Target, bacterial toxin YdaT domain-containing protein: MEIKHEHMEAVLLAWAGKKDQRRVADAIAEQYSQLGGGDLKIKPGKTWLNQQNIFHRWLKGENPDQREKIRQLTPAILRAMPRSVRHRLSIYDTLERRAMQAAQDALGAAIDAHDDAIESLYSKVQARSGSGPTGTQQYH

Starting design, a 77-residue minibinder: GKEEIKEALKEYYVQRISFFEKLIKNFPEVMEEIIKAMKEHGAPSDRVIKLFEKIPEILEKRLEQLEKEFEEFLKKN

Folding the sequences together gives this model.
Amino acid sequence: MEIKHEHMEAVLLAWAGKKDQRRVADAIAEQYSQLGGGDLKIKPGKTWLNQQNIFHRWLKGENPDQREKIRQLTPAILRAMPRSVRHRLSIYDTLERRAMQAAQDALGAAIDAHDDAIESLYSKVQARSGSGPTGTQQYH
Amino acid sequence: GKEEIKEALKEYYVQRISFFEKLIKNFPEVMEEIIKAMKEHGAPSDRVIKLFEKIPEILEKRLEQLEKEFEEFLKKN
Repeated sequence: MEIKHEHMEAVLLAWAGKKDQRRVADAIAEQYSQLGGGDLKIKPGKTWLNQQNIFHRWLKGENPDQREKIRQLTPAILRAMPRSVRHRLSIYDTLERRAMQAAQDALGAAIDAHDDAIESLYSKVQARSGSGPTGTQQYH
Repeated sequence: GKEEIKEALKEYYVQRISFFEKLIKNFPEVMEEIIKAMKEHGAPSDRVIKLFEKIPEILEKRLEQLEKEFEEFLKKN
């Protein structure tokens, strides 16, 4: 559900390129206005202002305030994006979930193998201790 | 008896150490494939990079602890 800032940054920069930041920023501002607006300093038609705030300040995400502004703007960004651009965000999310699953599997395997080895050890010890009176010191 | 228990514990340590060594080798290979795929679509996420760095560190620390326990076991037995 929540889109990581670095993923949004990568996709937005690739989508806008160097030539289209003003157009993309203004499209985002239009969607923000259509969604009811808010406190963010962007407005449809103020293309230079929108570019400066979105691409040169907030998207850089150098402090929590800038990251929060992108978070608030995310619904407008998603509505402005073509379907193909939104799909790239889905690819990043899928790969991140695969990485989390691989990490969980590795840690889980380490835990399960430890538990299995302990149980195998107890079984071997019990079998050897209880193997009979003839050749082992099973009782003590 | 005591000798059979000591041998079983020795086998336990050897088996555990071998398993951790294999896991530490194999996990980075899976993560490198994922990182390569992310690079084809931009940059790898910071979270994925941290998993690639931190999980092996955790496993290696546990392996070192297990190896130390094995050394202490051998000194006493």

The site lies mainly along the target's helical stretch from R88 to S129, with a few residues near its N terminus. The binder has two helices joined by a loop and begins without a reliable modelled position on the target. All structures and effects described here are computed, and none is measured in a laboratory. Substitutions are always in the binder, and each trial is compared with the parent, the best design up to that point.

## Trial 1

With E4D, A8I and L9F, the design is predicted to bind better and becomes the parent. It now adopts a defined pose, in which D4 forms a salt bridge with target R128, I8 lies against target K124 and R128, and F9 covers target L121 and V125. Larger nonpolar side chains beside a charge pair plausibly anchor the first helix, though their individual contributions cannot be separated.

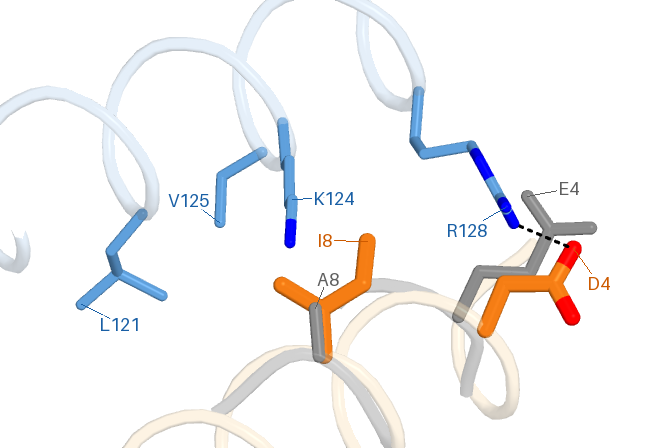
A8I and E4D near target L121, K124, V125 and R128, with the old binder laid onto the new pose; old side chains are gray, new ones orange and target residues blue. These views use one predicted model apiece and draw its polar contacts as dashes; the text counts only contacts that most of the models share.

## Trial 2

R47S and L59F make the modelled interaction stronger, and both are kept. R47 pairs with target E96 and rests on M100, but also brings its positive charge close to target K4. Serine hydrogen-bonds to E96 without that likely repulsion. On the second helix, L59 only grazes target L107 and A110, whereas the larger F59 sits against A106 and L107. Binder F19 also gains contact with target A110, and M38 a backbone hydrogen bond to target Y92. Either substitution could account for the gain.

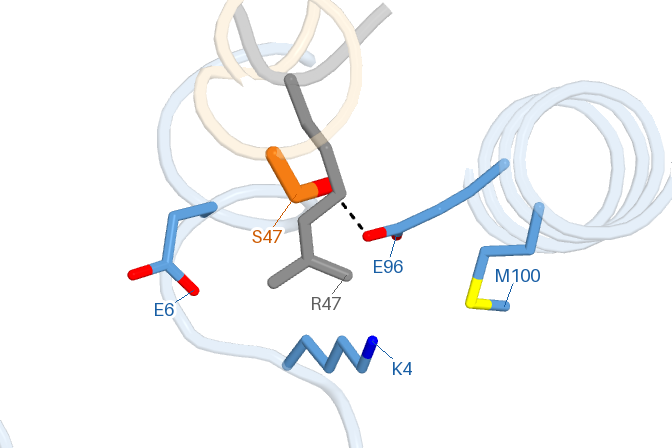
R47S with target K4, E6, E96 and M100.

## Trial 3

The combination of E29A, H41Y and E53K is predicted to bind far worse and is discarded. No dependable pose remains. In the parent, H41 touches target I91 and Y92, while neither glutamate has a lasting target contact. Replacing them makes the binder more positive and might disturb its helices, but the contacts do not identify the cause.

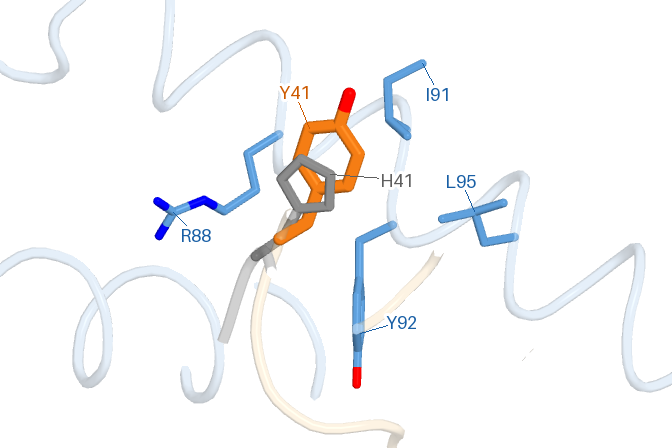
H41Y with target R88, I91, Y92 and L95.

## Trial 4

F9I, A37G and F59H are predicted to impair binding severely, so the parent stands. The pose is lost, and with it the contacts of F9 with target L121 and V125, A37 with L95, and F59 with A106 and L107. Isoleucine offers less surface than phenylalanine, glycine tends to destabilize helices, and histidine is polar for so hydrophobic a patch. Any of these may contribute.

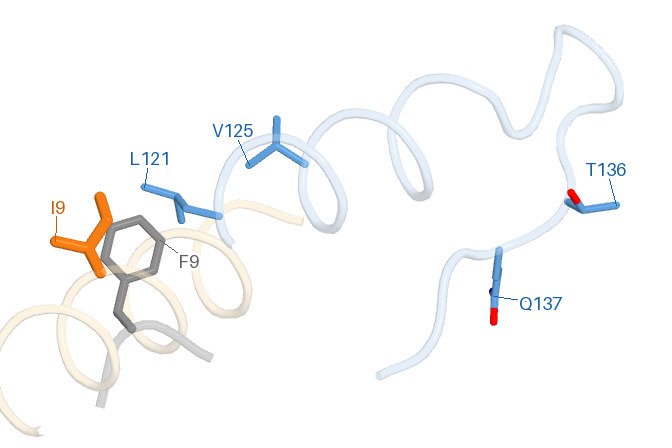
F9I with target L121, V125, T136 and Q137.

## Trial 5

The variant carrying R16M, M31A and K50A is expected to be a weaker binder and is dropped. M16 gives up arginine's hydrogen bond to target H114, but still touches H114 and A117 and adds A113. A31 no longer reaches target A99, and position 50 stays off the target. Although binder F52 picks up A99, F27 loses target A103, I34 loses L95, and M38 loses its backbone hydrogen bond to Y92. Shortening M31 may loosen this middle region.

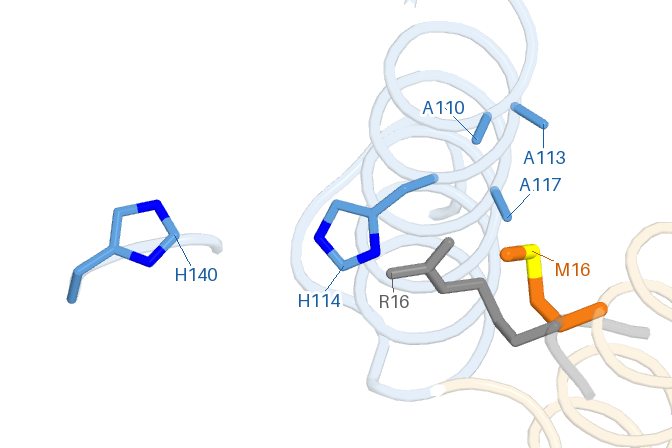
R16M with target A110, A113, H114, A117 and H140.

## Trial 6

Q15N with H41Y leaves predicted binding essentially unchanged, and neither is adopted. Position 15 has no stable target contact with either residue. Y41 reaches target R88, I91 and L95, where histidine meets I91 and Y92. Backbone hydrogen bonding to target Y92 shifts from binder M38 and G42 to S45, apparently an even exchange. Tyrosine is thus tolerated here, which points to the glutamate substitutions, or the combination, as the problem in trial 3.

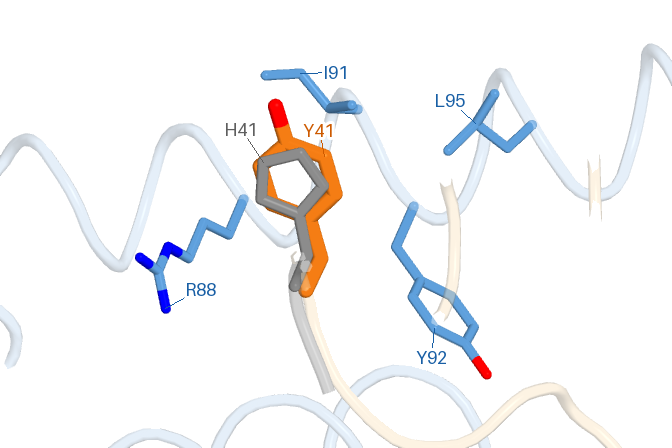
H41Y beside target R88, I91, Y92 and L95.

## Trial 7

After F9S and I34W, the modelled interaction gets much weaker, and the parent is retained. The variant has no well-defined position on the target. Serine is probably too small and polar to replace F9 on target L121 and V125, while tryptophan may crowd the space that I34 occupies among target L95, R98 and A99.

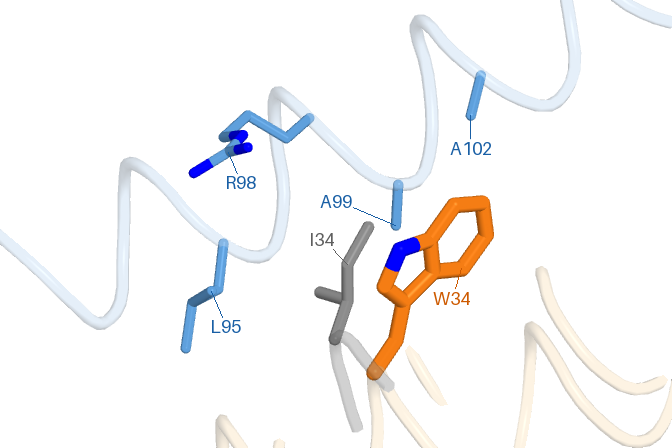
I34W with target L95, R98, A99 and A102.

## Trial 8

Together, I8M, F19Y and L66E are predicted to impair binding greatly and are rejected. Again the model cannot place the binder reliably. The parent's I8 lies on target K124 and R128, and its F19 on A109, A110 and A113, whose methyl groups would offer a tyrosine hydroxyl no partner. L66 has no persistent target contact, so a charge there might instead harm the binder's own fold.

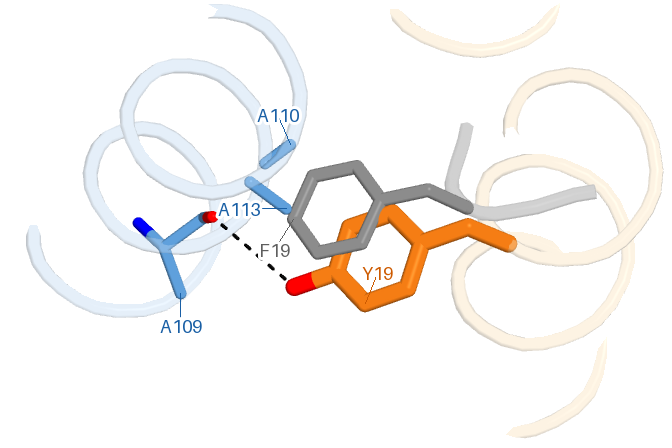
F19Y with target A109, A110 and A113.

## Trial 9

With H41Y and I49V, the design is predicted to bind about as well as the parent, which stays. Y41 keeps histidine's contacts with target I91 and Y92 and adds R88 and L95, while position 49 remains out of contact. Binder S45 gains hydrogen bonds to target Y92 and E96 as M38, G42 and S47 lose theirs. The interface seems to rearrange without net benefit.

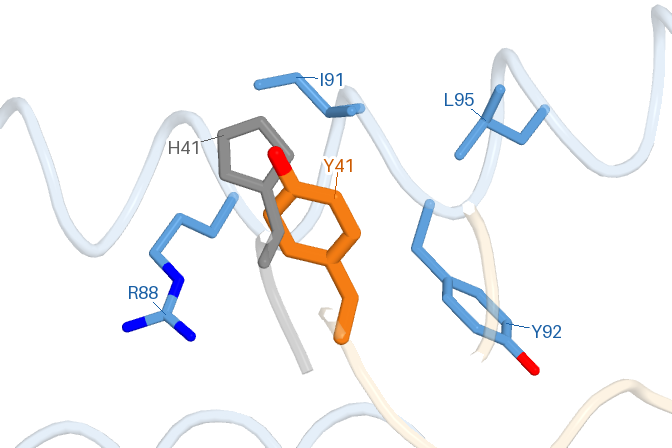
H41Y among target R88, I91, Y92 and L95.

## Trial 10

F9Y and F20M yield what is expected to be a far weaker binder, and both are abandoned. The parent's F9 covers target L121 and V125 and its F20 touches A110, but the variant finds no settled pose. A hydroxyl may be costly to bury at position 9, and flexible methionine may be a poor replacement for a ring at 20. All three variants that replace F9 lose the pose, though each carries other changes.

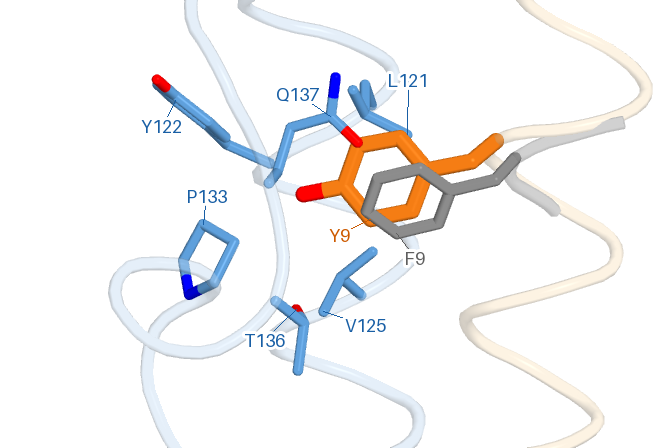
F9Y near target L121, Y122 and V125, with the variant laid onto the earlier design's pose.

## Trial 11

The pair I8W and F20E is predicted to bind much worse and is not kept. No credible pose survives. Tryptophan may be too bulky for I8's place against target K124 and R128. Glutamate puts a charge where F20 meets target A110, a nonpolar residue that could not compensate for the loss of surrounding water.

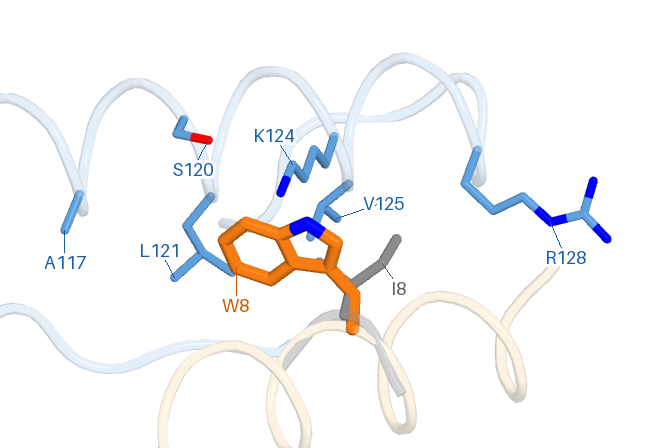
I8W near target L121, K124, V125 and R128, with the variant laid onto the earlier design's pose.

## Trial 12

R16M, P28T and H41Y are predicted to improve binding, and all three pass into the new parent. M16 trades arginine's contact and hydrogen bond with target H114 for nonpolar contact with A113, while keeping A117. Y41 extends from target I91 and Y92 to R88 and L95. Position 28 has no regular target contact before or after, but removing proline may steady the first helix. Since H41Y brings no gain in trials 6 and 9, the other substitutions or their combination probably matter. R16M also now looks less likely to explain trial 5.

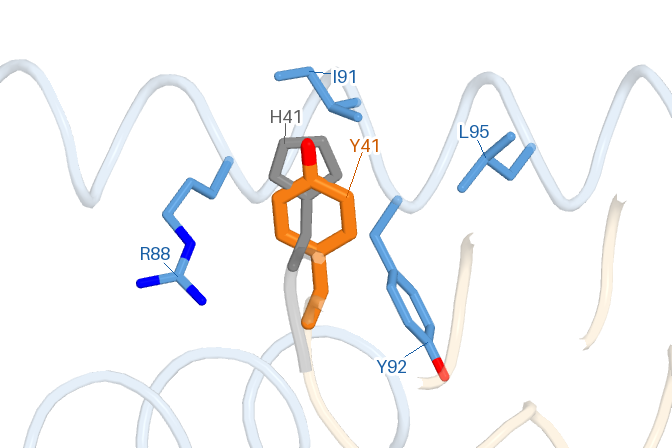
H41Y and target R88, I91, Y92 and L95.

## Trial 13

The modelled interaction gets far weaker with I8T, F27Y and F59W, so none is retained. T8 still touches target K124 and adds a hydrogen bond to R128, and Y27 keeps phenylalanine's contacts with target A102 and A103. W59 holds target A106 and L107 but loses A110, while binder L23 also loses A110 and I55 loses L107. The larger ring may prop the helices apart, and the new hydroxyls may be unfavorable, but these modest contact changes only partly explain so large a drop.

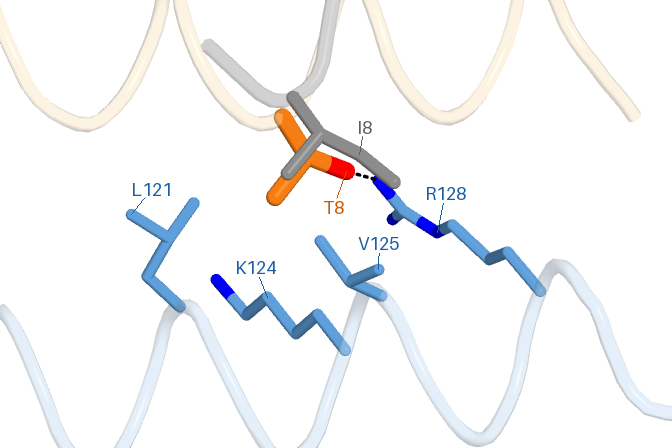
I8T with target L121, K124, V125 and R128.

## Trial 14

A37F and S47N make no appreciable difference to predicted binding, and the parent continues. F37 touches target L95 just as alanine does, and N47 preserves serine's hydrogen bond to target E96. Both positions appear to have room for a larger residue, without the extra atoms finding new partners.

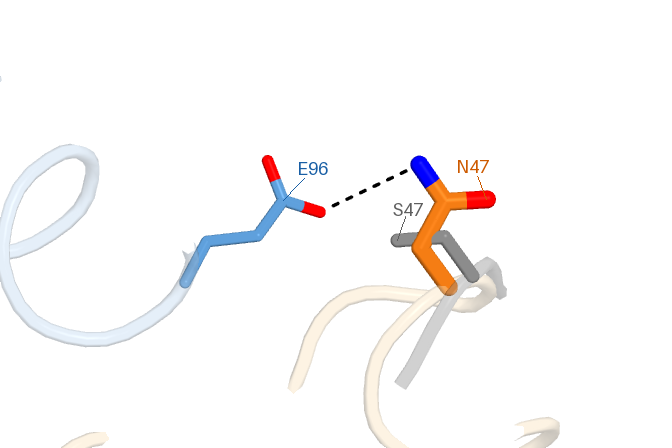
S47N with target E96.

## Trial 15

With F19S and I55L, the design is predicted to bind worse and is set aside. F19 spans target A109, A110 and A113, whereas serine only brushes A113. L55 keeps target A103 but loses L107. Further along, binder Y12 leaves target I118 and L121. New contacts form between binder I8 and target L121, E11 and K124 (a salt bridge), and Q15 and A117, but apparently do not make up for the lost nonpolar coverage.

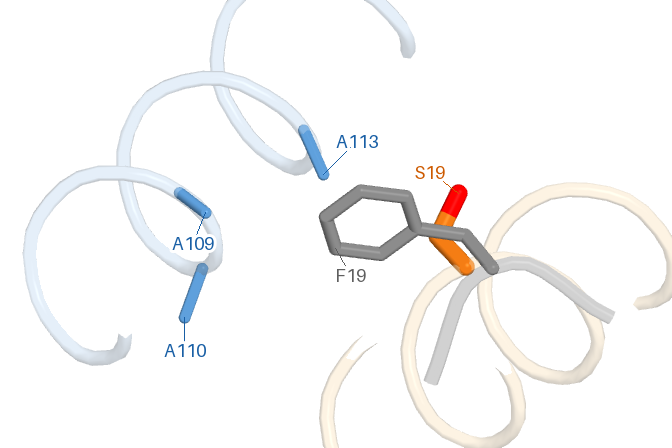
F19S with target A109, A110 and A113.

## Trial 16

A37E with A43L leaves the modelled interaction about as strong as before, and the parent is unchanged. E37 retains alanine's contact with target L95 and adds a salt bridge to R98. In the loop, L43 makes the same backbone hydrogen bond to target Y92 as A43. The new charge pair may be worth little at a water-exposed edge, or leucine may offset it.

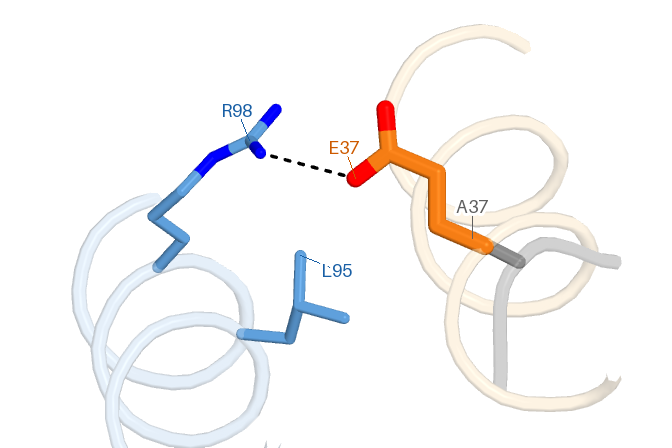
A37E with target L95 and R98.

## Trial 17

The design with A37E and S45T is expected to be a stronger binder and replaces the parent. E37 again touches target L95 and pairs with R98. S45 only skims target Y92 and E96, and T45 has no consistent target contact, yet its surroundings shift. Binder Y41 gains backbone hydrogen bonds to target R88 and Y92, and A43 settles against Y92, while I34 loses L95 and M38 loses Y92 and E96. Because the same salt bridge gives no net gain in trial 16, threonine may help indirectly by reshaping the adjoining loop.

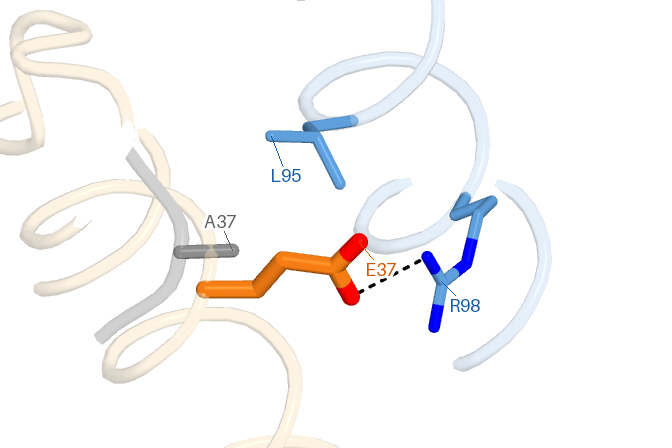
A37E beside target L95 and R98.

## Trial 18

E11F, A43Q and L51G are predicted to impair binding sharply and are not carried forward. F11 forfeits glutamate's salt bridge to target K124 and gains no steady contact in return. Q43 only grazes target A10 and Y92, where alanine sits against Y92. G51 loses leucine's contacts with target M100 and A103 and may weaken the second helix. Binder Y41 and G42 lose their backbone hydrogen bonds to the target, which new contacts of M38 with target Y92 and Y41 with R88 apparently cannot replace.

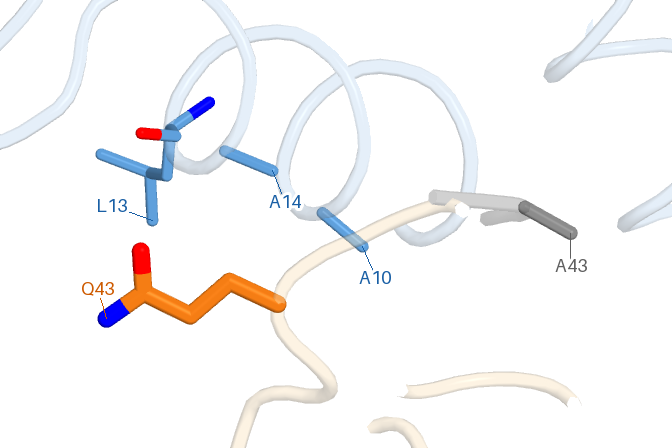
A43Q near target A10, L13 and A14, with the old binder laid onto the new pose.

## What the target wants

The best design comes from trial 17 and carries E4D, A8I, L9F, R16M, P28T, A37E, H41Y, S45T, R47S and L59F. It has a confidently modelled interface and is predicted to bind far better than the start.

Final design: GKEDIKEIFKEYYVQMISFFEKLIKNFTEVMEEIIKEMKEYGAPTDSVIKLFEKIPEIFEKRLEQLEKEFEEFLKKN

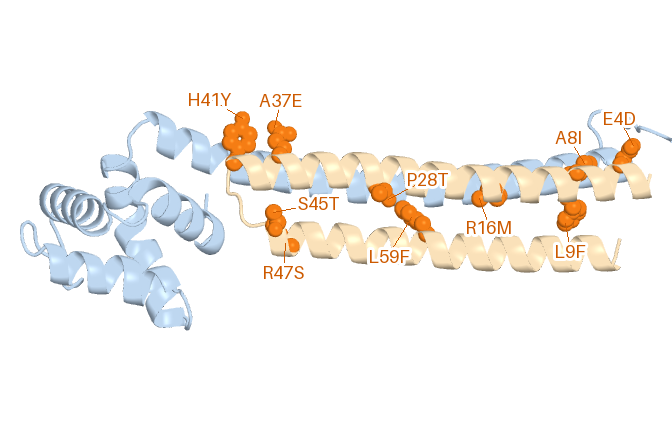
The whole final complex, with the target pale blue, the binder pale orange and side chains that differ from the start as orange spheres.

The predictions favor a long hydrophobic face that covers the target's alanine-rich helical surface. On the binder's first helix, F9 and Y12 cover the target patch from A117 to V125, with medium-sized I8 alongside on K124. M16, F19, F20, L23 and F27 lie over the alanines from A102 to A117, and M31, I34 and M38 continue to A99 and L95. The second helix adds L51, I55 and F59 against target M100, A103, A106, L107 and A110.

At the margins, the favored design places acidic D4, E11 and E37 opposite target R128, K124 and R98, and a neutral hydrogen-bonding residue at 47, serine or asparagine, opposite E96. Binder Y41, G42, A43 and P44 wrap around target Y92, partly through backbone hydrogen bonds.

The predictions disfavor small or polar replacements on the hydrophobic face, tyrosine in place of its phenylalanines, tryptophan at 8, 34 or 59, glycine within the helices, and possibly a positive charge near target K4. Because every trial combines substitutions, these preferences are inferred from patterns and are not established for any single position.